The target is the antibiotic biosynthesis monooxygenase of Methanosarcina.

Target sequence: MAIRVVAKNQVKPEKVQEFMNLCKSLIEETLKEEGCIDYGVYQELENPEILTMLEEWKDEGSLDQHIRSDHFKEIFPLLSECLDKETEINIYRKKL

Starting nanobody, numbered sequentially along the chain: EVQLVESGGGVVQPGRSLRLSCAASGFKISYAMMHWVRQAPGKGLEWIGYISIVEITKYNPSLKSLVTISRDDSTNTLYLQMNSLRAEDTAIYYCAKLNGGRADLGKNRAGDYWGKGTLVTVSS

The predicted pose of the binder on its target:
């Protein structure tokens, strides 16, 4: 069952470029993962400091492998240091 | 449905250690930012710390030398290890899945889930 992830980040305004640079590295490595269907960062139109990762995974096992990957473990903490508050993560199973 | 059930509370002597458990169901604990929060008698909520999805922990600076948060993904269980307990550590201890993080502690938001709490009494 495909898994959709929405990870919303409220980024400190002065850290937006650093956050985006880290995302470029994370996206590059993540797209190489077998179970990664889609992985990108999106800027909220009305709130440019809000940068959201929109992800799609083949199944829960693929997401589990991603969370345990070296690139995620190395980069996620660095992304977290750019934020005003902790990342809001919502994970969905496609129903229709 | 999401459920969080704390256990391991009780009466303990000062100076002793205690480990609290939080059994989670309805979601994988490895997918969430999991928090421990406590409330001493007559006091407000006090954030203890969290464990991130990559198992990085952060703690309330006033408690960081006394507590350790961990989790076991295979049993879907969150733990709080407390050492060198003092009378002021008497409180109800809650585990929580807080989607807004500690910055919004005390706000009742959709997507936030709390256990019922487990009472720890430190008594000489």
């Amino acid at each position: 069952m495909a898994i959709r992830v929405v990870a919303k980040n409220q980024v400190k305004p002065e850290k937006v470029q650093e956050f985006m640079n880290l995302c470029k590295s994370l996206i590059e490595e993540t797209l190489k993962e077998e179970g990664c269907i889609d992985y990108g960062v999106y800027q909220e139109l009305e709130n440019p400091e809000i940068l959201t990762m929109l992800e799609e995974w083949k199944d829960e096992g693929s997401l589990d492998q991603h969370i345990r990957s070296d690139h995620f473990k190395e980069i996620f903490p660095l992304l977290s240091e750019c934020l005003d508050k902790e990342t809001e993560i919502n994970i969905y199973r496609k129903k229709l | 449905e999401v459920q969080l059930v704390e256990s391991g509370g009780g009466v303990v002597q000062p100076g002793r250690s205690l480990r609290l458990s939080c059994a989670a169901s309805g979601f994988k604990i490895s997918y969430a930012m999991m928090h421990w929060v406590r409330q001493a008698p007559g006091k407000g909520l006090e954030w203890i710390g969290y464990i991130s999805i990559v198992e990085i922990t952060k703690y309330n600076p006033s408690l960081k030398s006394l507590v350790t948060i961990s989790r076991d993904d295979s049993t879907n269980t969150l733990y709080l290890q407390m050492n060198s307990l003092r009378a002021e550590d008497t409180a109800i201890y809650y585990c929580a899945k807080l989607n807004g993080g500690r910055a919004d502690l005390g706000k009742n938001r959709a997507g936030d889930y709390w256990g019922k709490g487990t009472l720890v009494t430190v008594s000489s």

All structures and outcomes described here come from computational predictions assessed at the binding interface, and none is measured.

The first candidate carries Y31→W and M33→F in the nanobody's CDR1, and is predicted to improve binding greatly. Tryptophan keeps the tyrosine's hydrogen bond to target D64 and lies against E60, L63 and I91, although contact with I67 and a hydrogen bond to the E60 backbone are lost. Phenylalanine retains the methionine's contact with target E86 and also reaches F76. The larger side chains probably cover more nonpolar surface, but their contributions cannot be separated. This candidate becomes the incumbent, on which further mutations are made.

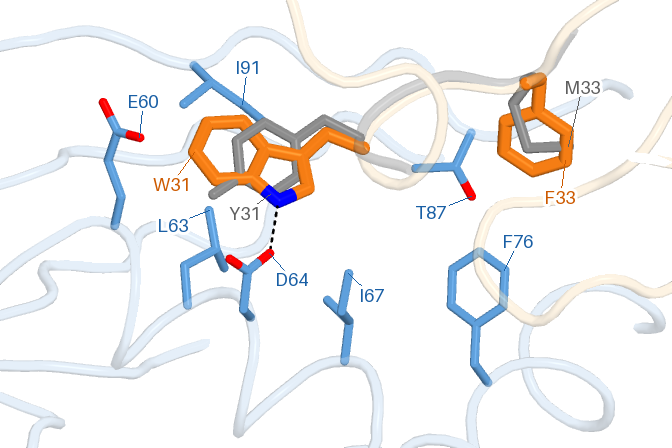
Y31→W and M33→F near target L63, D64, F76 and I91, with old side chains in gray, new ones in orange and target residues in blue. These views use one predicted model apiece and draw its polar contacts as dashes; a bond that most other predictions lack is treated as absent in the text.

E55→G, in CDR2, is expected to leave binding essentially unchanged. Neither glutamate nor glycine makes a lasting contact with the target, which may explain why removing the charge matters so little. Binder W31 gains contact with target I67, to no evident benefit, and the incumbent stays.

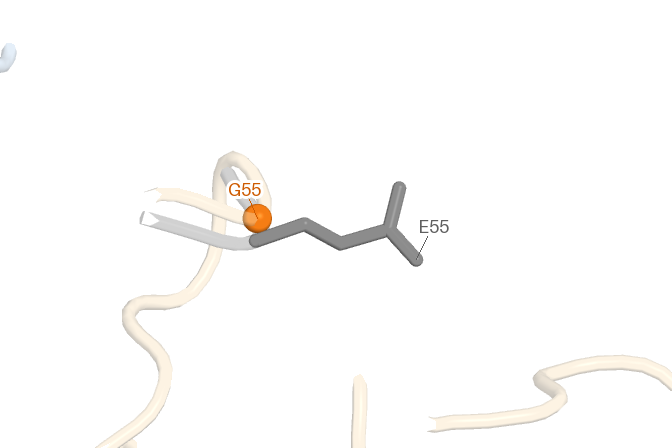
E55→G, with no target residue close enough to be drawn.

Together, K28→Q and Y50→K are predicted to impair binding. Binder K28 forms a salt bridge with target D64, whereas the neutral glutamine only grazes E60 and D64. The lysine at position 50 establishes a new salt bridge with target E86, but this apparently fails to compensate for the lost bridge, the lost aromatic ring or both. Neither mutation is kept.

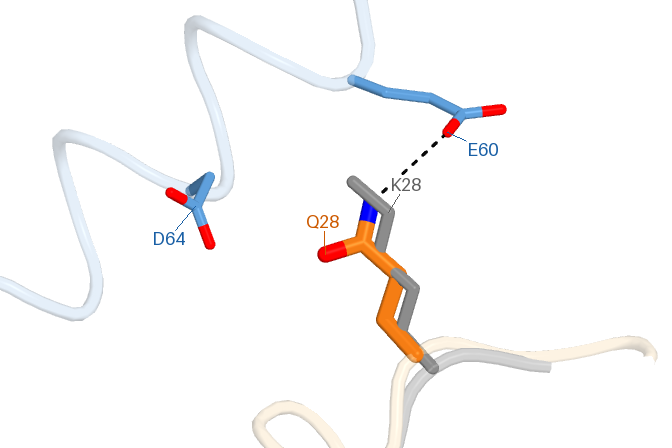
K28→Q beside target E60 and D64.

Pairing F33→H with G101→Y in CDR3 is expected to hurt considerably. The smaller, more polar histidine still meets target F76 but gives up the phenylalanine's contact with E86. Tyrosine rests on target K85, where glycine only brushed E86. Position 33 may need a nonpolar ring, or the added bulk may disturb CDR3, and the pair is discarded.

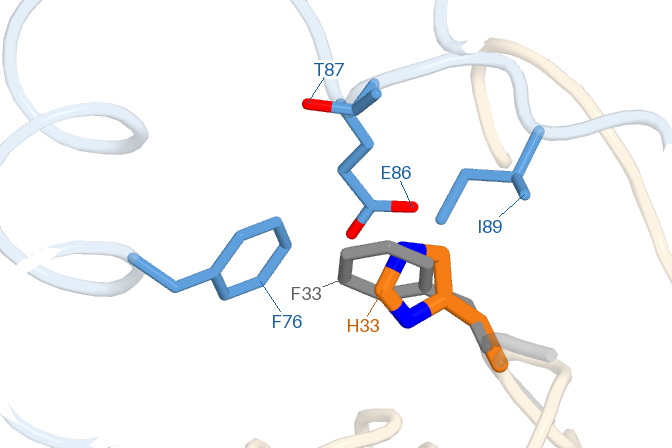
F33→H among target F76, E86, T87 and I89.

The combination of Y50→F, G100→S and G101→S is predicted to impair binding severely. In the incumbent, Y50 lies against target E86, while the glycines skim target K85 and E86. The candidate cannot be placed reliably on the target, so there are no new contacts to interpret. One possibility is that CDR3 needs the backbone freedom of glycine. The incumbent stands.

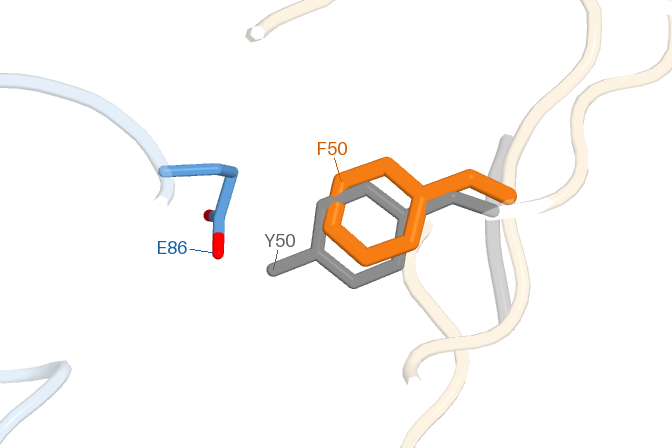
Y50→F next to target E86.

On its own, I53→L in CDR2 is expected to help. Both isomers touch target F72 and I89, but leucine exchanges contact with F76 for I67, which binder W31 now reaches too. Since size and hydrophobicity hardly change, the gain probably reflects shape, with a branch farther from the backbone fitting this nonpolar patch better. L53 is carried forward.

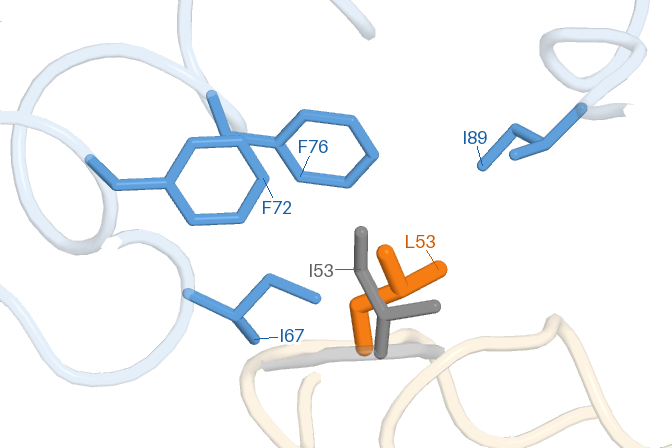
I53→L among target I67, F72, F76 and I89.

The next candidate introduces I56→G, R102→P and N108→P, which are jointly predicted to improve binding. Glycine gives up the isoleucine's contact with target P77, P102 loses the arginine's backbone hydrogen bond to target E86, and position 108 has no stable contact before or after. The gains appear elsewhere: binder Y50 forms a hydrogen bond and K58 a salt bridge with target E86, while binder N99 settles against target I89. The prolines may stiffen CDR3 and the glycine may let CDR2 adjust, although no single mutation can be credited. All three enter the incumbent.

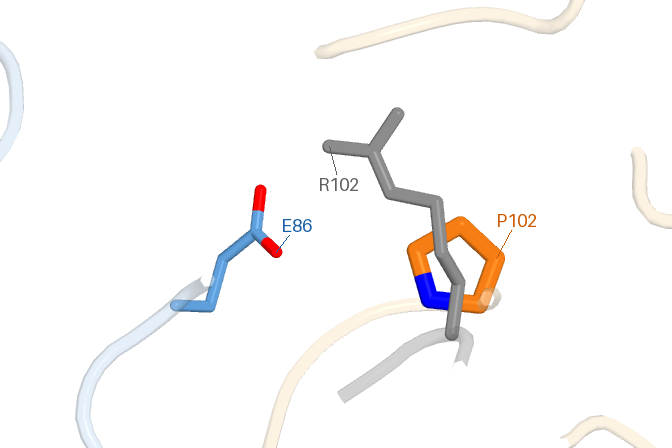
R102→P beside target E86.

With S52→I, binding is predicted to be sharply impaired. Serine lies at the edge of target F76, and isoleucine makes only glancing contact with target I89. Its binder neighbors rearrange: W31 loses target I67, F33 loses F76, and L53 moves from I89 to F76. A bulkier residue here seems to disrupt the surrounding fit, so serine is retained.

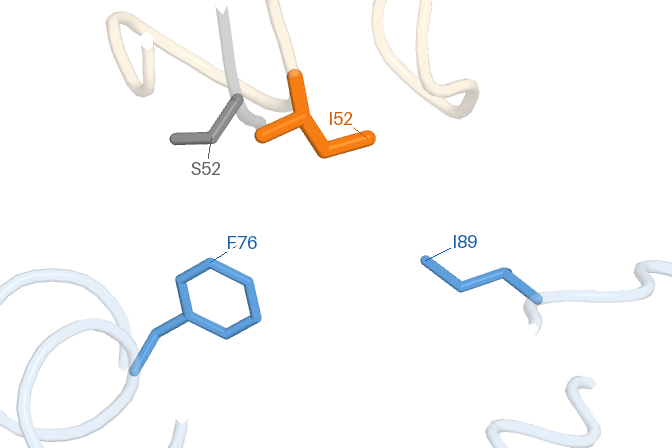
S52→I near target F76 and I89.

A candidate bearing S30→Y, K58→Q and G101→Y is expected to hurt binding. Both tyrosines engage the target more than the small residues they replace: Y30 hydrogen-bonds to D64 and leans on R68, and Y101 makes backbone hydrogen bonds with E86. However, target E86 loses its salt bridge to binder K58 and its hydrogen bond to Y50. These losses may outweigh the additions, which also include a bond from binder H35 to E86. The candidate is set aside.

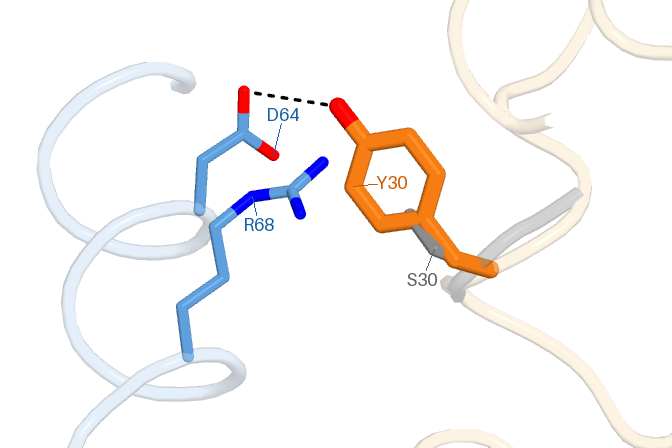
S30→Y alongside target D64 and R68.

Y50→F, L53→F and G101→I in combination are predicted to impair binding greatly. Without its hydroxyl, residue 50 still touches target E86 but cannot hydrogen-bond to it. F53 keeps target F72 and I89 but loses I67, and I101 finds no steady partner. Binder N99 also loses its hydrogen bond to target N90. The added hydrophobicity appears to cost specific interactions, and none of these mutations is adopted.

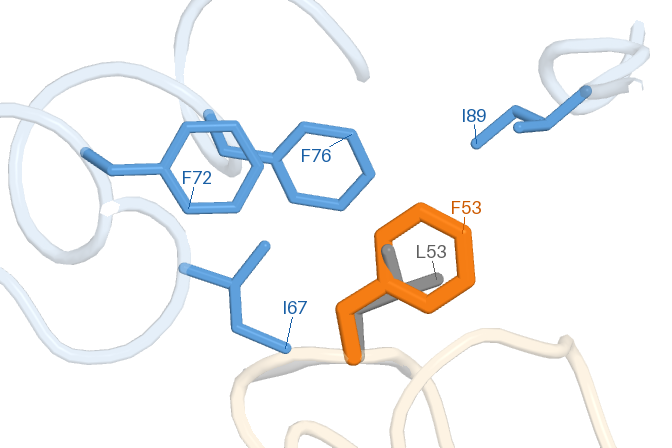
L53→F with target I67, F72, F76 and I89.

Introducing W31→K, N99→L and P102→H is expected to hurt severely. The model yields no dependable arrangement of the complex, so only the old contacts offer clues. Lysine would put a charge where tryptophan covers target L63, I67 and I91, and a leucine side chain cannot reproduce the hydrogen bonds of N99 to target N90 and the I89 backbone. Binder P102 has little direct contact to lose. The incumbent is unchanged.

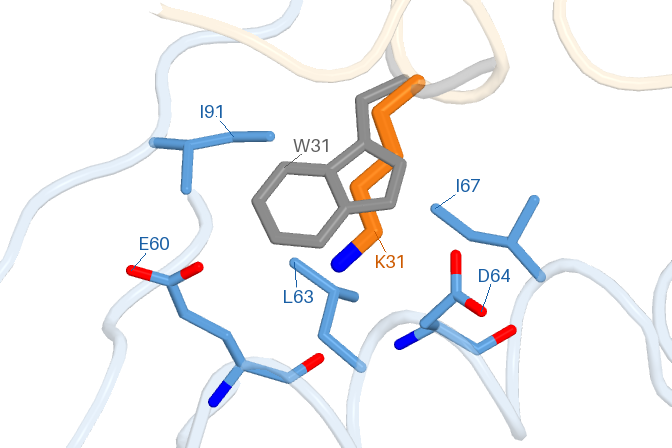
W31→K, laid onto the incumbent's pose, near target E60, L63, D64, I67 and I91.

The single mutation W31→I is predicted to impair binding strongly. Isoleucine maintains contact with target I67 and I91, but no longer reaches E60, L63 or D64, and cannot donate the hydrogen bond to D64. Hydrophobicity alone thus seems insufficient at a site where the broad indole ring can span both nonpolar and acidic residues. W31 stays.

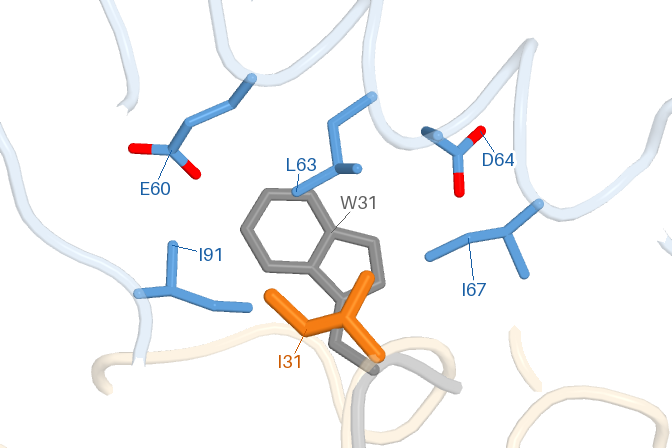
W31→I facing target E60, L63, D64, I67 and I91.

Made together, K58→H and P108→Q are expected to hurt. Histidine, shorter than lysine and mostly neutral, loses the salt bridge to target E86. The hydrogen bond from binder Y50 to E86 also disappears, while one from binder H35 forms. Position 108 remains out of steady contact. The resemblance to the K58→Q candidate suggests that the charge matters, though losing the proline may contribute. Both mutations are dropped.

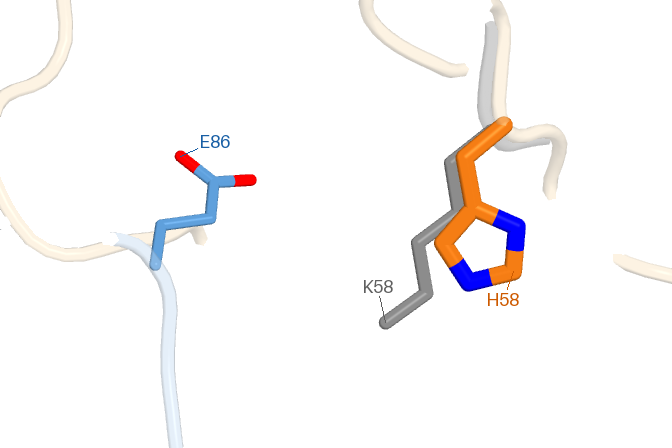
K58→H near target E86.

For F33→L, L53→W and N99→Y, the prediction is greatly impaired binding. No trustworthy pose emerges to show why. The mutations remove the binder ring that meets target F76 and E86, enlarge the residue fitted among target I67, F72 and I89, and replace the amide bonded to target I89 and N90. Any of these could be responsible, and the incumbent remains.

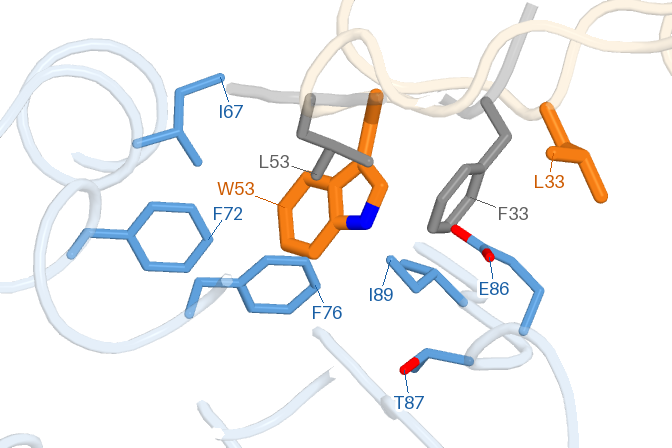
L53→W and F33→L with target I67, F72, F76, E86 and I89.

G100→D alone is expected to hurt a great deal. Glycine sits lightly against target E86 and T87, and the aspartate candidate has no reliable placement. A carboxylate could be repelled by E86, or the loop may not accommodate a side chain here. The latter reading would also fit the earlier candidate containing G100→S. Glycine is kept.

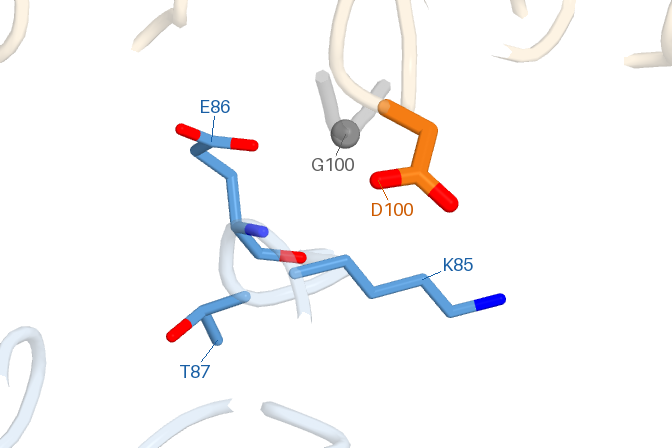
G100→D, superimposed on the incumbent's pose, beside target K85, E86 and T87.

Combining S52→F with N99→I is predicted to impair binding severely. Unlike serine, phenylalanine sits firmly against target F76 and I89, but binder W31, F33 and L53 lose the same contacts as with S52→I, again suggesting crowding. I99 still touches target E88 but lacks the asparagine's hydrogen bonds to N90 and the I89 backbone. The pair is not carried forward.

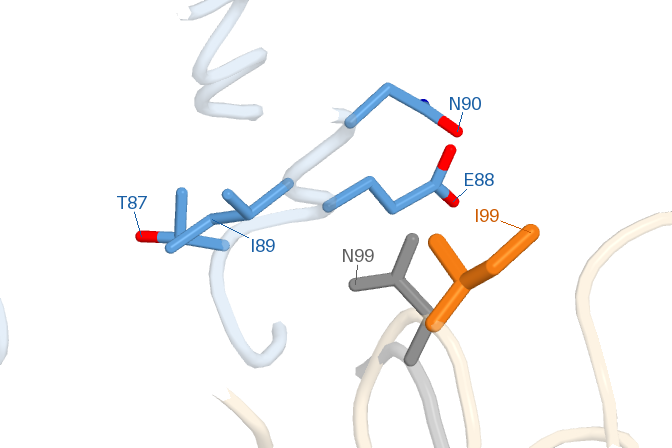
N99→I along target T87, E88, I89 and N90.

The set V54→T, K58→Y and G106→D is expected to hurt substantially. Threonine keeps the valine's contacts with target F72, K73 and F76, but loses P77 and brings a hydroxyl to a largely nonpolar surface. Y58 cannot sustain the salt bridge to target E86, and the bond from binder Y50 to E86 goes with it. Residue 106 makes no lasting contact in either form. The cost cannot be apportioned, and the incumbent holds.

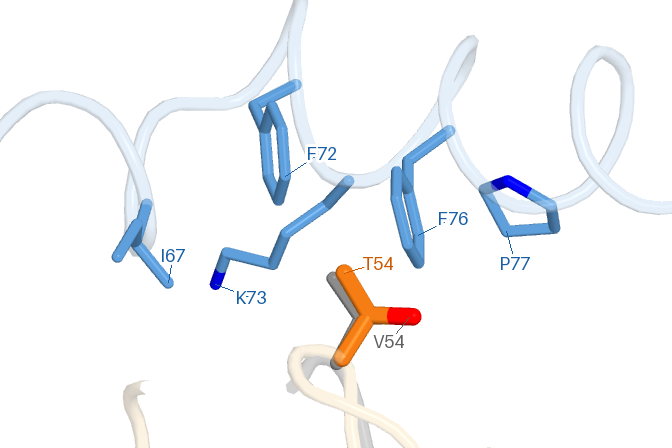
V54→T near target F72, K73, F76 and P77.

A candidate with S30→W, W31→F and G101→N is predicted to impair binding greatly. W30 adds a hydrogen bond to target D64 and lies against R68, but F31 loses its own bond to D64 and its contact with target E60. N101 merely brushes target K85, and binder L53 loses target F72. A tryptophan at position 30 apparently cannot stand in for one at 31, although the other changes may share the cost. The candidate is rejected.

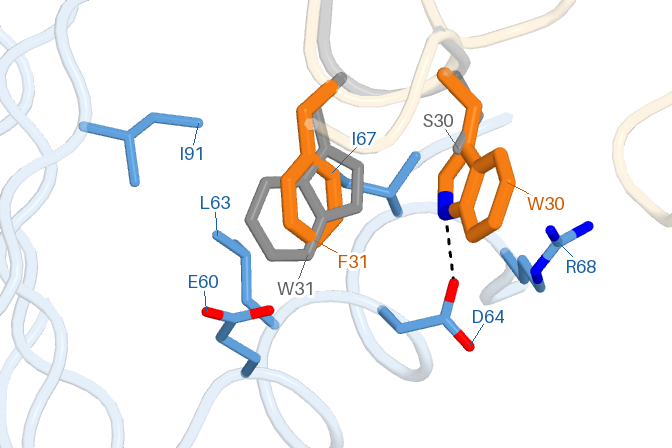
W31→F and S30→W among target E60, L63, D64, I67, R68 and I91.

The best design overall therefore carries Y31→W, M33→F, I53→L, I56→G, R102→P and N108→P. Its interface is modelled with confidence, and it is predicted to bind far better than the starting nanobody.

Final sequence: EVQLVESGGGVVQPGRSLRLSCAASGFKISWAFMHWVRQAPGKGLEWIGYISLVEGTKYNPSLKSLVTISRDDSTNTLYLQMNSLRAEDTAIYYCAKLNGGPADLGKPRAGDYWGKGTLVTVSS

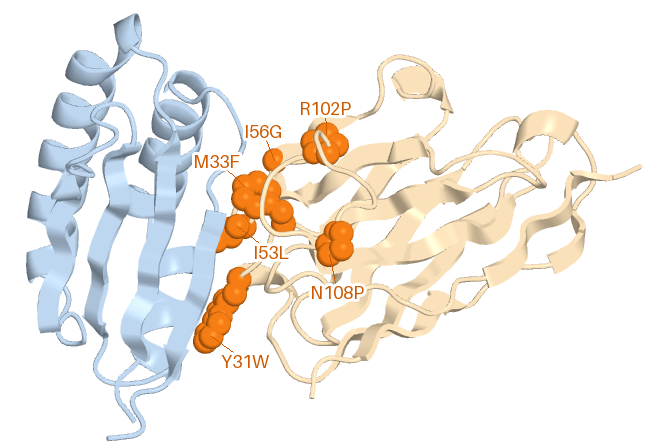
The whole final complex, with the target in pale blue, the binder in pale orange and side chains that differ from the start as orange spheres.

Against this target, the predictions favor closely fitted nonpolar side chains surrounded by specific polar partners. Binder position 31 calls for tryptophan, which covers target L63, I67 and I91 while hydrogen-bonding to D64. Phenylalanine at 33, leucine at 53 and valine at 54 suit the adjoining surface around target F72, F76 and I89. At the margins, binder K28 pairs with target D64 and framework D73 with target R68. Target E86 is best served by lysine at 58 together with the hydroxyl of Y50, and the strand bearing target I89 and N90 by the amide of binder N99.

The predictions also favor keeping serine at 52 and glycine at 100, along with the jointly introduced G56, P102 and P108. They argue against bulk at 52, an acidic residue at 100 and a smaller side chain at 31. On the less direct evidence of combined mutations, they also discourage replacing K58, N99 or G101, even when a candidate gains other contacts in exchange.